# Binding a strand and its flanking helices on a leucyl aminopeptidase domain

The surface this binder covers is an exposed β-strand flanked by helices and loops. It belongs to the peptidase M17 leucyl aminopeptidase N-terminal domain-containing protein of Geoalkalibacter ferrihydriticus.

Target sequence: MMRLSQQADLSFERLDAQVLVAPFFLEENPLCGVCALLDQHLGGMLTDLLPAGRVSGRFGEYVLAAGRCKLHAPWILFVGAGARADFHKSSCAELFDDVLRICRLAGFFQVGLCFDPTQDITPEFLEAQVQKQCRDPGGKEITCCIAYDSATLAEKN

Starting minibinder, 65 residues: GVEEYARARVARPDLGFYGPPPPDDPDDLIPVLVLDRRRDPDAPYDEAELRRRFREFRAEAEAAR

Predicted complex (target, then binder):
């Protein structure tokens, strides 16, 4: 079986992770970025939950959905990240930490993290966070990488 | 199917099936688990309960497909 790290240059549609994880942000309706792209694969499922008030993007909210057959990953996990205006390197690192804890509880050990880079939160920063935070001395090791859309992969190279 | 899962969702409000209205094939519905785990130390669920909820959902979702 190919290691997940060897798939780091694949788009999220082709990544063989157990779960694709994407943040969504408080008060962002309509959704944007990689989260919106993943939600399109689900027929707008997350978008439909926003007006009902079941989720809003607050930190600590989780929406786990079975993936559709066009994604290689069988699961999609949307995670509330709080307000985008407050989302910087430190809060991004806190979110990664919480996501990895949740993945362990859910039994996901091969994880693709679908984050949109910014000027502040660069691909280099995201990839460093993955290397730093994927090992848990007291538990089963999680293998993860940052999964990008095709346009972001083209720009990164 | 969907009506039975919807009744289970009322008893377990964090579960659901979502999809476009109404699907040509009921198997196109998407099993969904919604959880609100607070970030602070006063989170409403302990880790054993969260583990059980996630594992049960995965098993139920796989059985429903």
């Amino acid at each position: 079986m190919m290691r997940l790290s060897q798939q780091a240059d694949l788009s999220f549609e082709r990544l063989d992770a157990q779960v694709l994880v994407a943040p969504f942000f408080l008060e962002e309706n309509p959704l944007c970025g990689v989260c919106a792209l993943l939600d399109q694969h689900l027929g707008g499922m997350l978008t439909d939950l926003l007006p009902a008030g079941r989720v809003s993007g607050r930190f600590g909210e989780y929406v786990l959905a079975a993936g559709r057959c066009k994604l290689h990953a069988p699961w999609i996990l949307f995670v509330g990240a709080g307000a985008r205006a407050d989302f910087h390197k430190s809060s991004c690192a806190e979110l990664f930490d919480d996501v990895l804890r949740i993945c362990r509880l859910a039994g996901f050990f091969q994880v693709g993290l679908c984050f949109d880079p910014t000027q502040d939160i660069t691909p280099e920063f995201l990839e460093a966070q993955v290397q730093k935070q994927c090992r848990d001395p007291g538990g089963k090791e999680i293998t993860c990488c940052i999964a990008y859309d095709s346009a972001t992969l083209a720009e990164k190279n | 199917g969907v009506e039975e899962y919807a009744r289970a969702r009322v008893a377990r409000p964090d579960l659901g099936f979502y999809g476009p209205p109404p699907p040509d094939d009921p198997d196109d519905l998407i099993p969904v688990l919604v959880l609100d785990r607070r970030r602070d130390p006063d989170a409403p669920y302990d880790e054993a309960e969260l583990r059980r909820r996630f594992r049960e959902f995965r098993a139920e979702a796989e059985a429903a497909r």

All structures and binding effects here are model predictions, and experiments might show something different.

The binder's third strand pairs with target Y62, L64 and A66 through backbone hydrogen bonds, while its helix lies across target L64, W75, I102, L105 and A106. Each mutant is built on the current lead, meaning the best design so far, and compared with it. Mutations always name binder positions.

## 1. F57I

The F57I mutant should bind the target far less avidly than the current lead. Binder F57 projects from the helix onto target L64 and W75. With isoleucine, the model cannot place the binder reliably. Isoleucine is hydrophobic but shorter and branched near the backbone, so the site may depend on the particular shape of the phenyl ring.

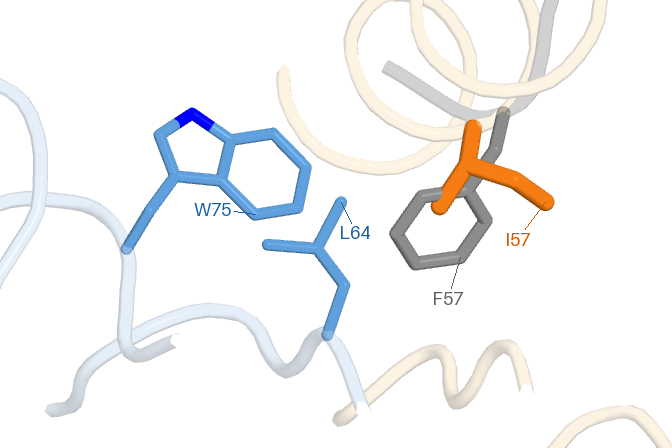
F57I beside target L64 and W75, with the old side chain gray, the new one orange and target residues blue. Each close-up shows one of several predicted models, with close polar atoms joined by dashes; the discussion ignores those that don't recur across predictions.

## 2. R39A

Predicted affinity is roughly maintained following R39A. Neither side chain at this binder loop position touches the target consistently. Nearby, binder D36 loses its salt bridge to target R58, and binder R37 loses contact with target G60 and Y62, so these interactions appear individually dispensable. The lead is unchanged.

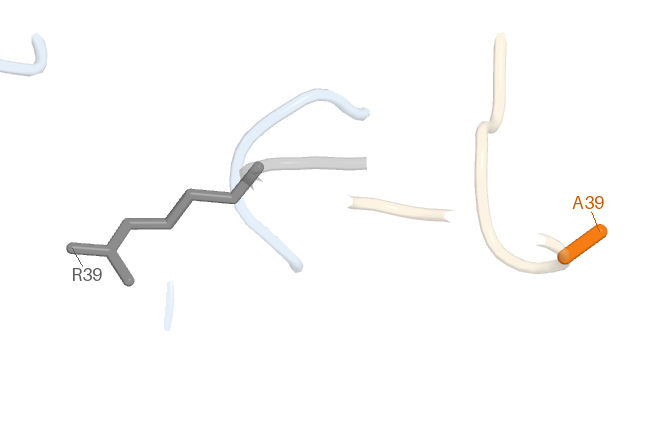
R39A, with the old binder laid onto the new pose and no target residue close enough to draw.

## 3. F57D

The predicted effect of F57D on binding is strongly unfavorable, and no dependable bound arrangement emerges. Aspartate removes the ring that meets target L64 and W75 and offers those nonpolar side chains a charge. Shedding water from a carboxylate without a compensating partner is costly, which probably compounds the loss of fit.

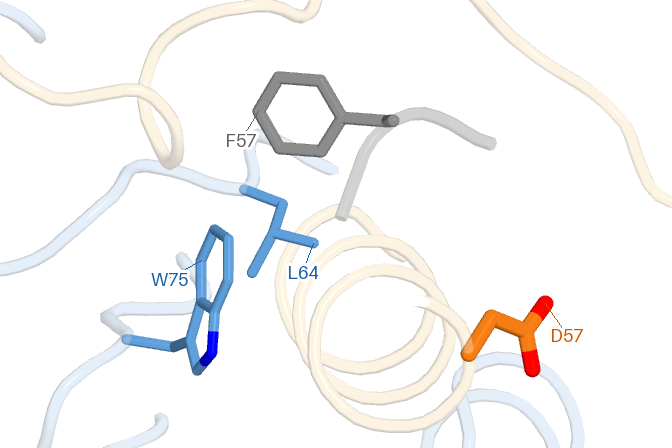
F57D laid onto the earlier design's pose, beside target L64 and W75.

## 4. R9Q+V34E+R39F

Probably, R9Q+V34E+R39F leaves the binder holding the target much less tightly, and its placement becomes uncertain. In the lead, binder R9 on the first strand and R39 in the loop have no steady target partner, whereas V34 on the pairing strand rests against target V63. A charge at that hydrophobic contact is a plausible cause, but the mutations cannot be separated.

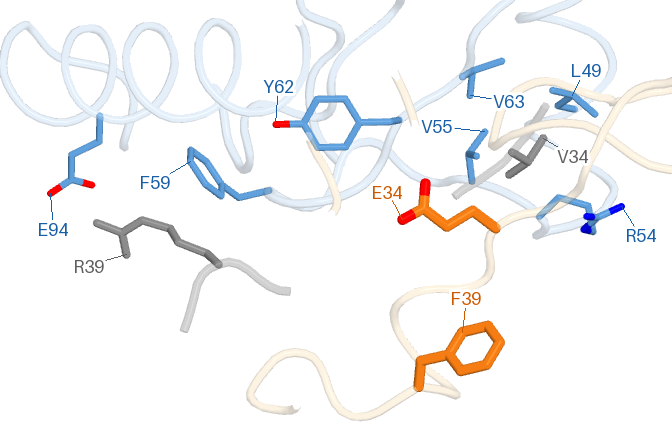
R39F and V34E laid onto the earlier design's pose, near target residues including R54, F59, Y62 and V63.

## 5. F57W

With F57W in place, predicted binding falls steeply, and the model settles on no trustworthy complex. Tryptophan is aromatic, but its larger ring system may not fit between the binder helix and target L64 and W75. Together with the isoleucine and aspartate results, this suggests that the site selects for size and shape as well as hydrophobicity.

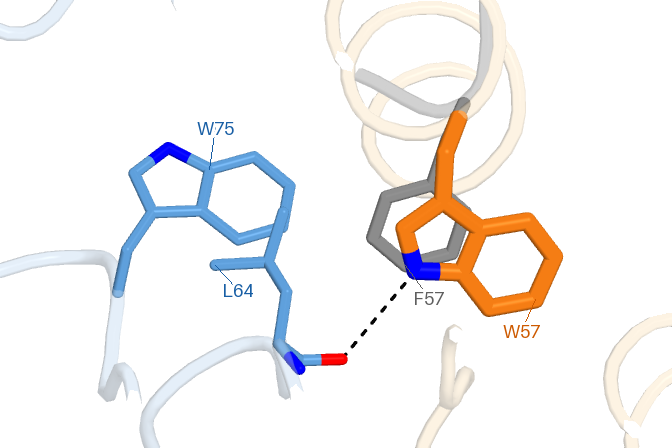
F57W beside target L64 and W75.

## 6. L33W

The L33W mutant should bind far less avidly than the current lead. Binder L33 sits in the middle of the pairing strand, where its backbone hydrogen-bonds to target L64, and the mutant has no reliable docked position. Tryptophan has the same backbone groups, so the likely problem is indirect: a bulky ring could distort the strand or its fit against the rest of the binder.

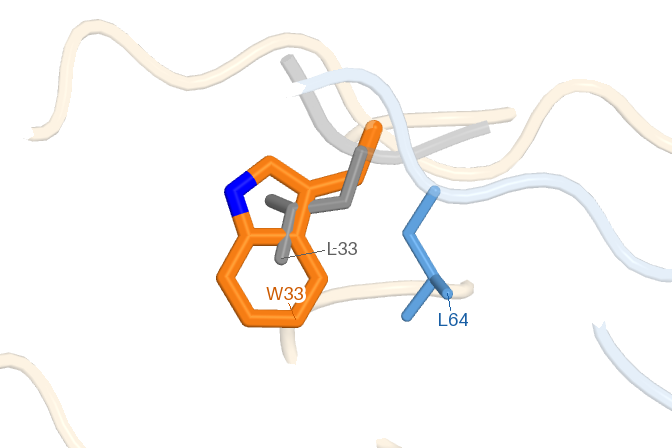
L33W beside target L64.

## 7. I30T

Following I30T, computed affinity decreases. Binder I30, near the start of the pairing strand, nestles against target L42 and R68. Threonine gives up that packing for a hydrogen bond to target R68, while binder R55 loses its bond to the backbone of target R104. An exposed hydrogen bond competes with water and seems a poor exchange for isoleucine's nonpolar surface.

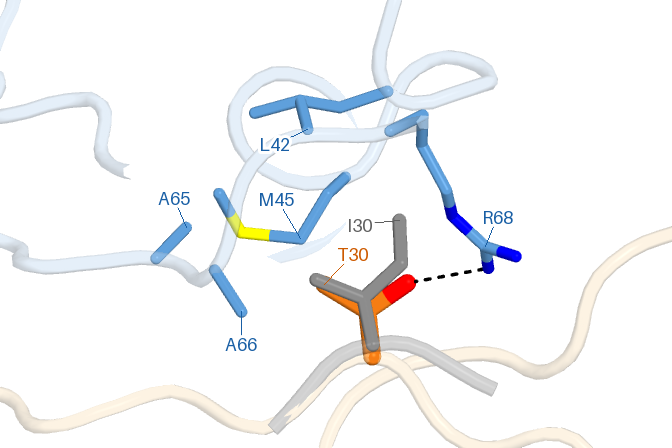
I30T among target L42, M45, A65, A66 and R68.

## 8. L33Y+E47W+R55L

The modelled effect of L33Y+E47W+R55L on binding is very unfavorable, with no credible docking. In the lead, binder L33 pairs with target L64. On the binder helix, E47 touches target L105, and R55 hydrogen-bonds to the backbone of target R104, L105 and A106, which a leucine side chain cannot do. The ring at binder position 33 recalls L33W, but any of the mutations could contribute.

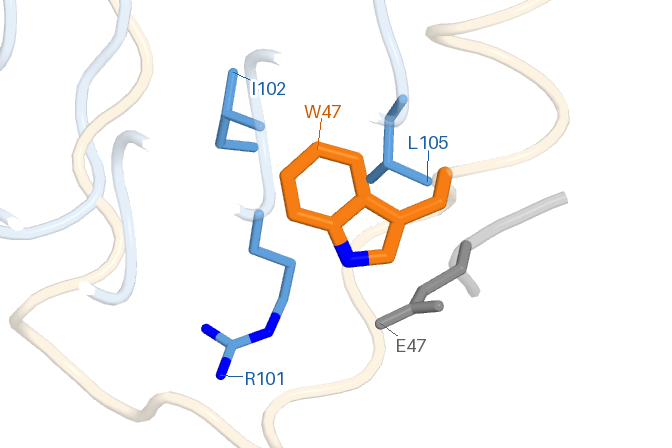
E47W laid onto the earlier design's pose, near target R101, I102 and L105.

## 9. L35I

L35I probably leaves the binder holding the target more tightly, and it becomes the current lead. This strand position keeps its backbone hydrogen bond to target Y62 and now also packs against that residue. Isoleucine's β-branching suits a strand, which may help too.

The surroundings adjust. Binder D36 switches its salt bridge from target R58 to R54, and binder R38 reaches target G53 and R54. Binder V34 loses contact with target V63, and binder R37 its backbone bond to target G60.

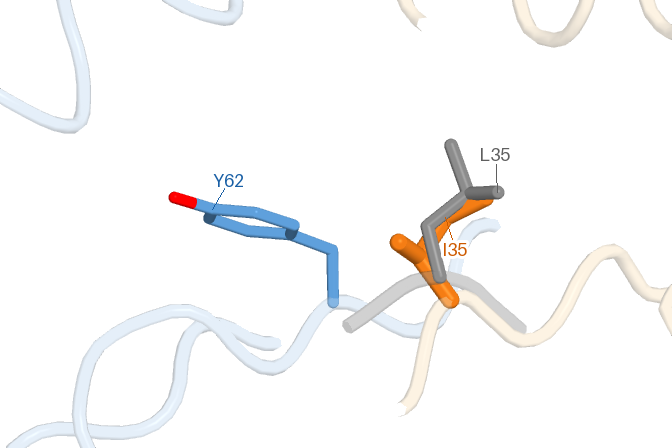
L35I beside target Y62.

## 10. R38M+R51K+R55Y

With R38M+R51K+R55Y in place, predicted binding stays about level, so the mutations are not kept. In the binder loop, M38 gives up arginine's contacts with target G53 and R54 and only grazes target F59 and G60. On the helix, K51 merely brushes target L105, while Y55 trades arginine's hydrogen bonds for packing against target A106 and G107. Binder R37 regains target G60 and Y62 as binder I35 loses its packing on Y62. Gains and losses may cancel, but these arginines appear replaceable as a group.

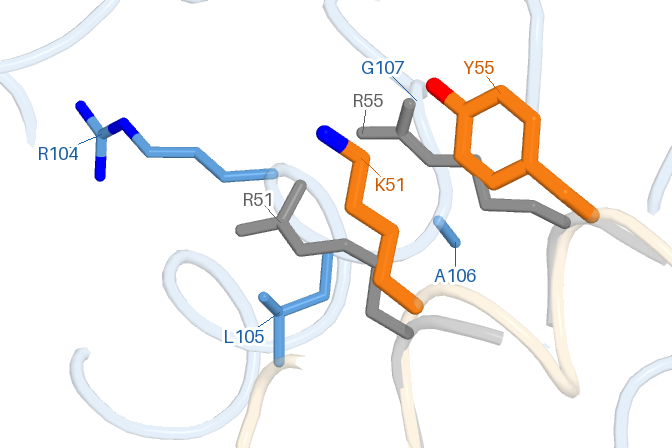
R55Y and R51K near target R104, L105, A106 and G107.

## 11. A61L

The A61L mutant should bind about as avidly as the current lead, which stays in place. Both side chains reach target W75 from the binder helix. Leucine finds no new partner, and binder P31 loses its backbone bond and packing with target A66. There seems to be room for more bulk here, but no net reward.

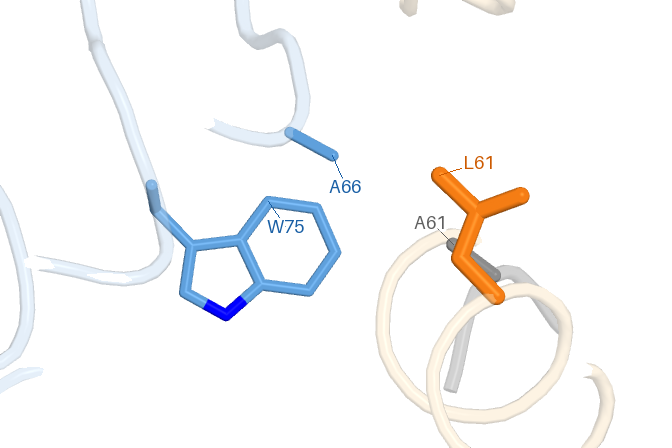
A61L near target A66 and W75.

## 12. F54I

Modelled affinity is largely maintained following F54I, which is not adopted. In the lead, binder F54 extends from the helix to target Y62, L64, I102 and A106, whereas isoleucine retains only A106. The binder shifts: its R37 and R65 bond to the backbones of target G60 and G67, while its D36 and R38 release target R54. This may compensate, though the contacts do not fully explain why so much packing can be spared.

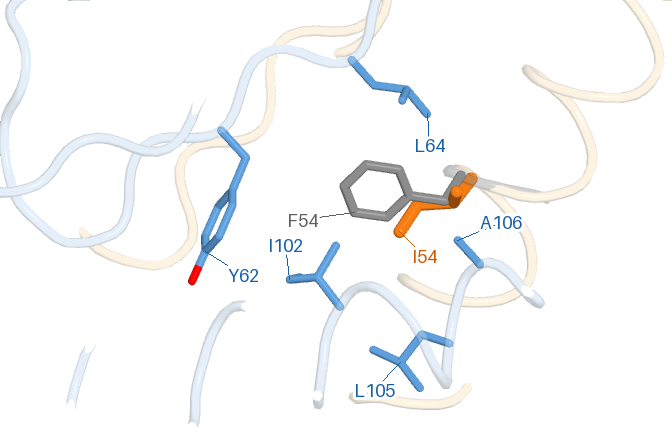
F54I among target Y62, L64, I102, L105 and A106.

## 13. E62D

The predicted effect of E62D on binding is essentially null. Binder E62, late in the helix, lies against target W75, and the shorter aspartate hardly reaches it. That contact probably contributes little, and the lead keeps glutamate.

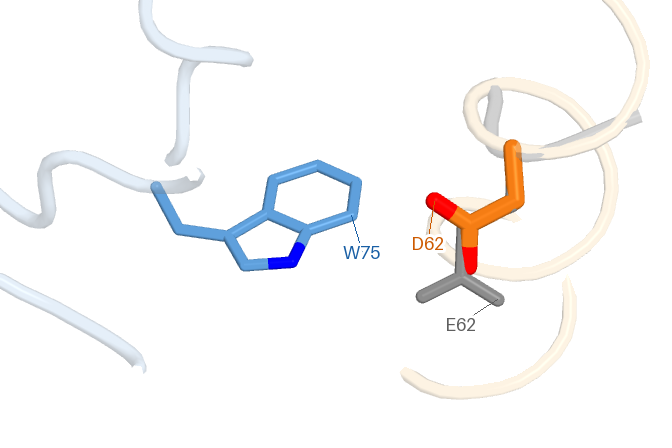
E62D beside target W75.

## 14. V32N+I35L+F57Y

Probably, V32N+I35L+F57Y leaves the binder holding the target far less tightly, and the model finds no convincing complex. On the binder strand, polar asparagine replaces a valine touching target M45, and I35L reverses the earlier gain at target Y62. On the helix, tyrosine adds a hydroxyl to the ring facing target L64 and W75. The result fits the sensitivity of binder position 57 without isolating it.

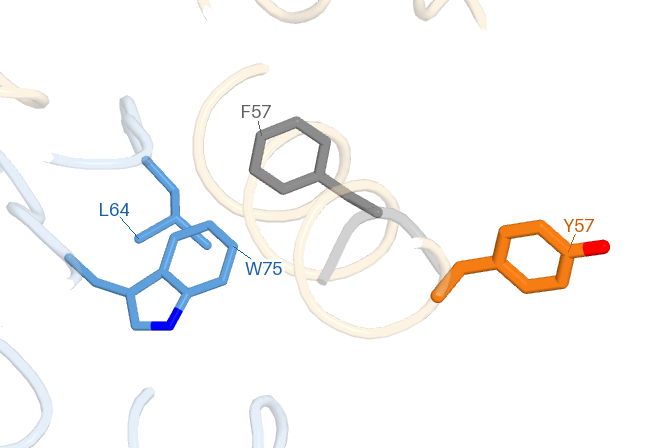
F57Y laid onto the earlier design's pose, beside target L64 and W75.

## 15. E47D

With E47D in place, predicted binding rises, and this mutant becomes the current lead. Both acids at this early position in the binder helix form a salt bridge with target R101 and touch target L105, so the direct contacts do not explain the gain. The shorter side chain may lose less freedom on binding. Elsewhere, binder D36 returns from target R54 to R58 and meets target E61, binder R37 recovers its bond to target G60, and binder R38 leaves target G53 and R54.

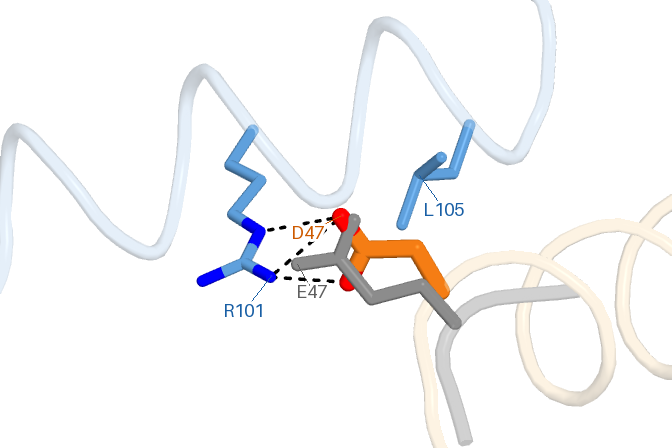
E47D beside target R101 and L105.

## 16. V32A

The V32A mutant should bind much as the current lead does. Alanine on the pairing strand keeps valine's contact with target M45 and adds target A65, while binder Y18 loses its hold on target G43 and G44. A small nonpolar side chain appears sufficient here, but with no clear gain, valine stays.

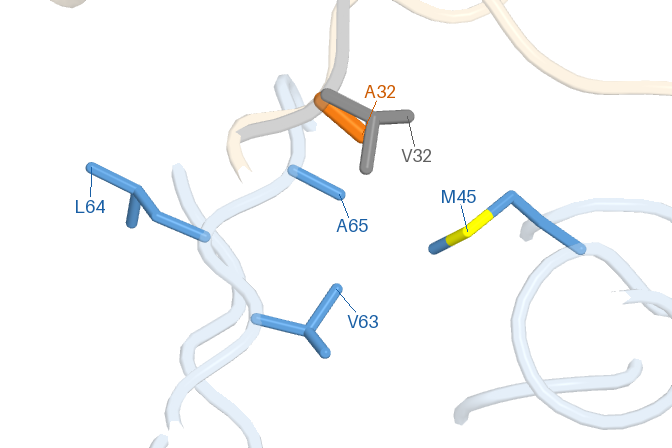
V32A among target M45, V63, L64 and A65.

## 17. Y18R+I30V+E62D

Following Y18R+I30V+E62D, predicted affinity decreases. Binder Y18, on the second strand, covers target G43, G44, M45 and D48, hydrogen-bonding to the G43 backbone and to D48. Arginine only skims target Q40 and G44. Binder V30 loosens isoleucine's contact with target L42 and R68, and binder D62 scarcely meets target W75. Since E62D alone changes little, the other mutations are the likelier causes, in unknown proportion.

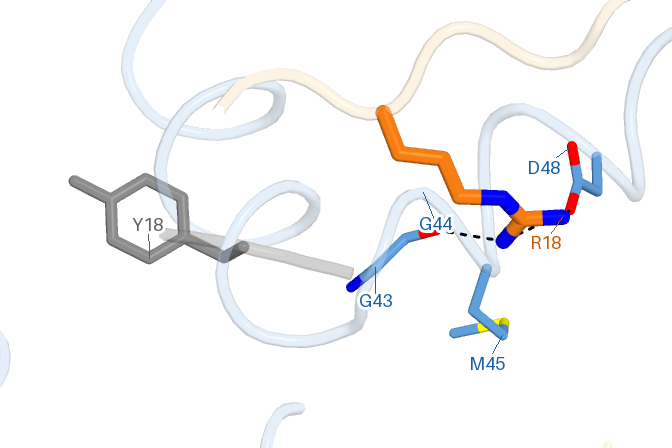
Y18R near target G43, G44, M45 and D48, with the old binder laid onto the new pose.

## 18. A8L+A11W+P20Y

The computed effect of A8L+A11W+P20Y on binding is favorable, and all three are carried forward. None of the original residues touches the target steadily, and neither does the new W11 on the binder's first strand. Binder L8 now reaches from a loop to target L49. Binder Y20, on the second strand, takes over the patch held by Y18, covering target G44, M45 and D48 and hydrogen-bonding to D48 and the G43 backbone.

Binder R7 also gains a salt bridge to target D48, and binder P22 and P23 meet target R68 and G43, respectively. The broader footprint plausibly explains the gain, though no single mutation can be credited.

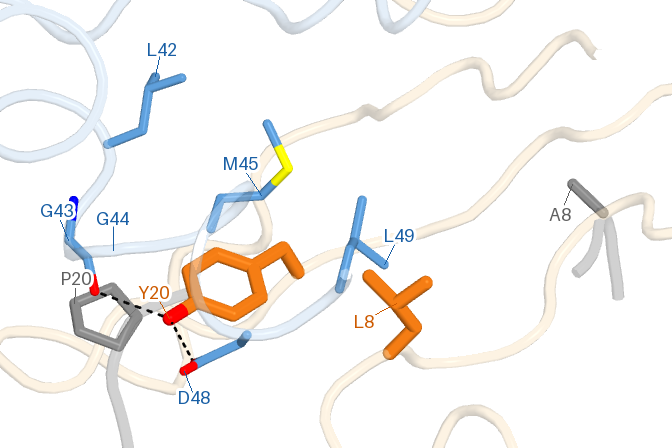
P20Y and A8L near target L42, G43, G44, M45, D48 and L49, with the old binder laid onto the new pose.

## What the target wants from a binder

The best design carries A8L+A11W+P20Y+L35I+E47D. It is predicted to bind far better than the starting design, with a confidently modelled interface.

Final sequence: GVEEYARLRVWRPDLGFYGYPPPDDPDDLIPVLVIDRRRDPDAPYDDAELRRRFREFRAEAEAAR

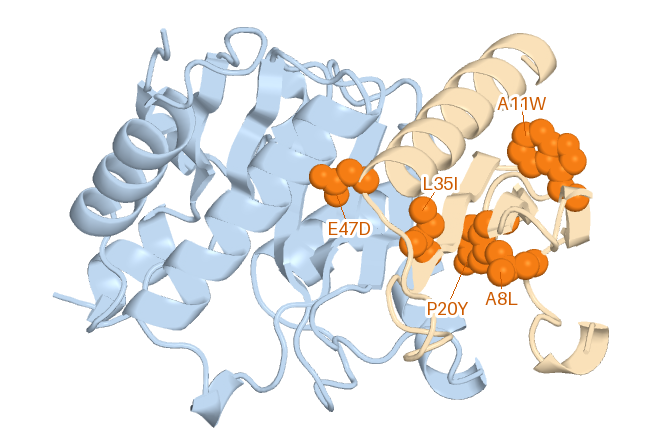
The final complex, with the target pale blue, the binder pale orange and side chains that differ from the start as orange spheres.

The predictions favor a binder strand whose positions 31, 33 and 35 pair with target A66, L64 and Y62. On that strand they favor leucine at 33, isoleucine at 35, isoleucine at 30 against target L42 and R68, and a small nonpolar residue at 32 against target M45. On the binder helix, phenylalanine at 57 against target L64 and W75 is the clearest requirement, and aspartate is preferred to glutamate at 47, beside target R101.

The modelled interface also appears to benefit from a tyrosine over target G43, G44, M45 and D48 and a leucine against target L49, although the evidence for these comes from combined mutations. Binder positions 39, 54, 61 and 62 tolerate the single substitutions tried.

The predictions argue against replacing binder F57, putting a large ring at binder position 33, or trading the packing of binder I30 for a hydrogen bond. More tentatively, they disfavor charged or polar side chains where the binder strand meets target V63 and M45.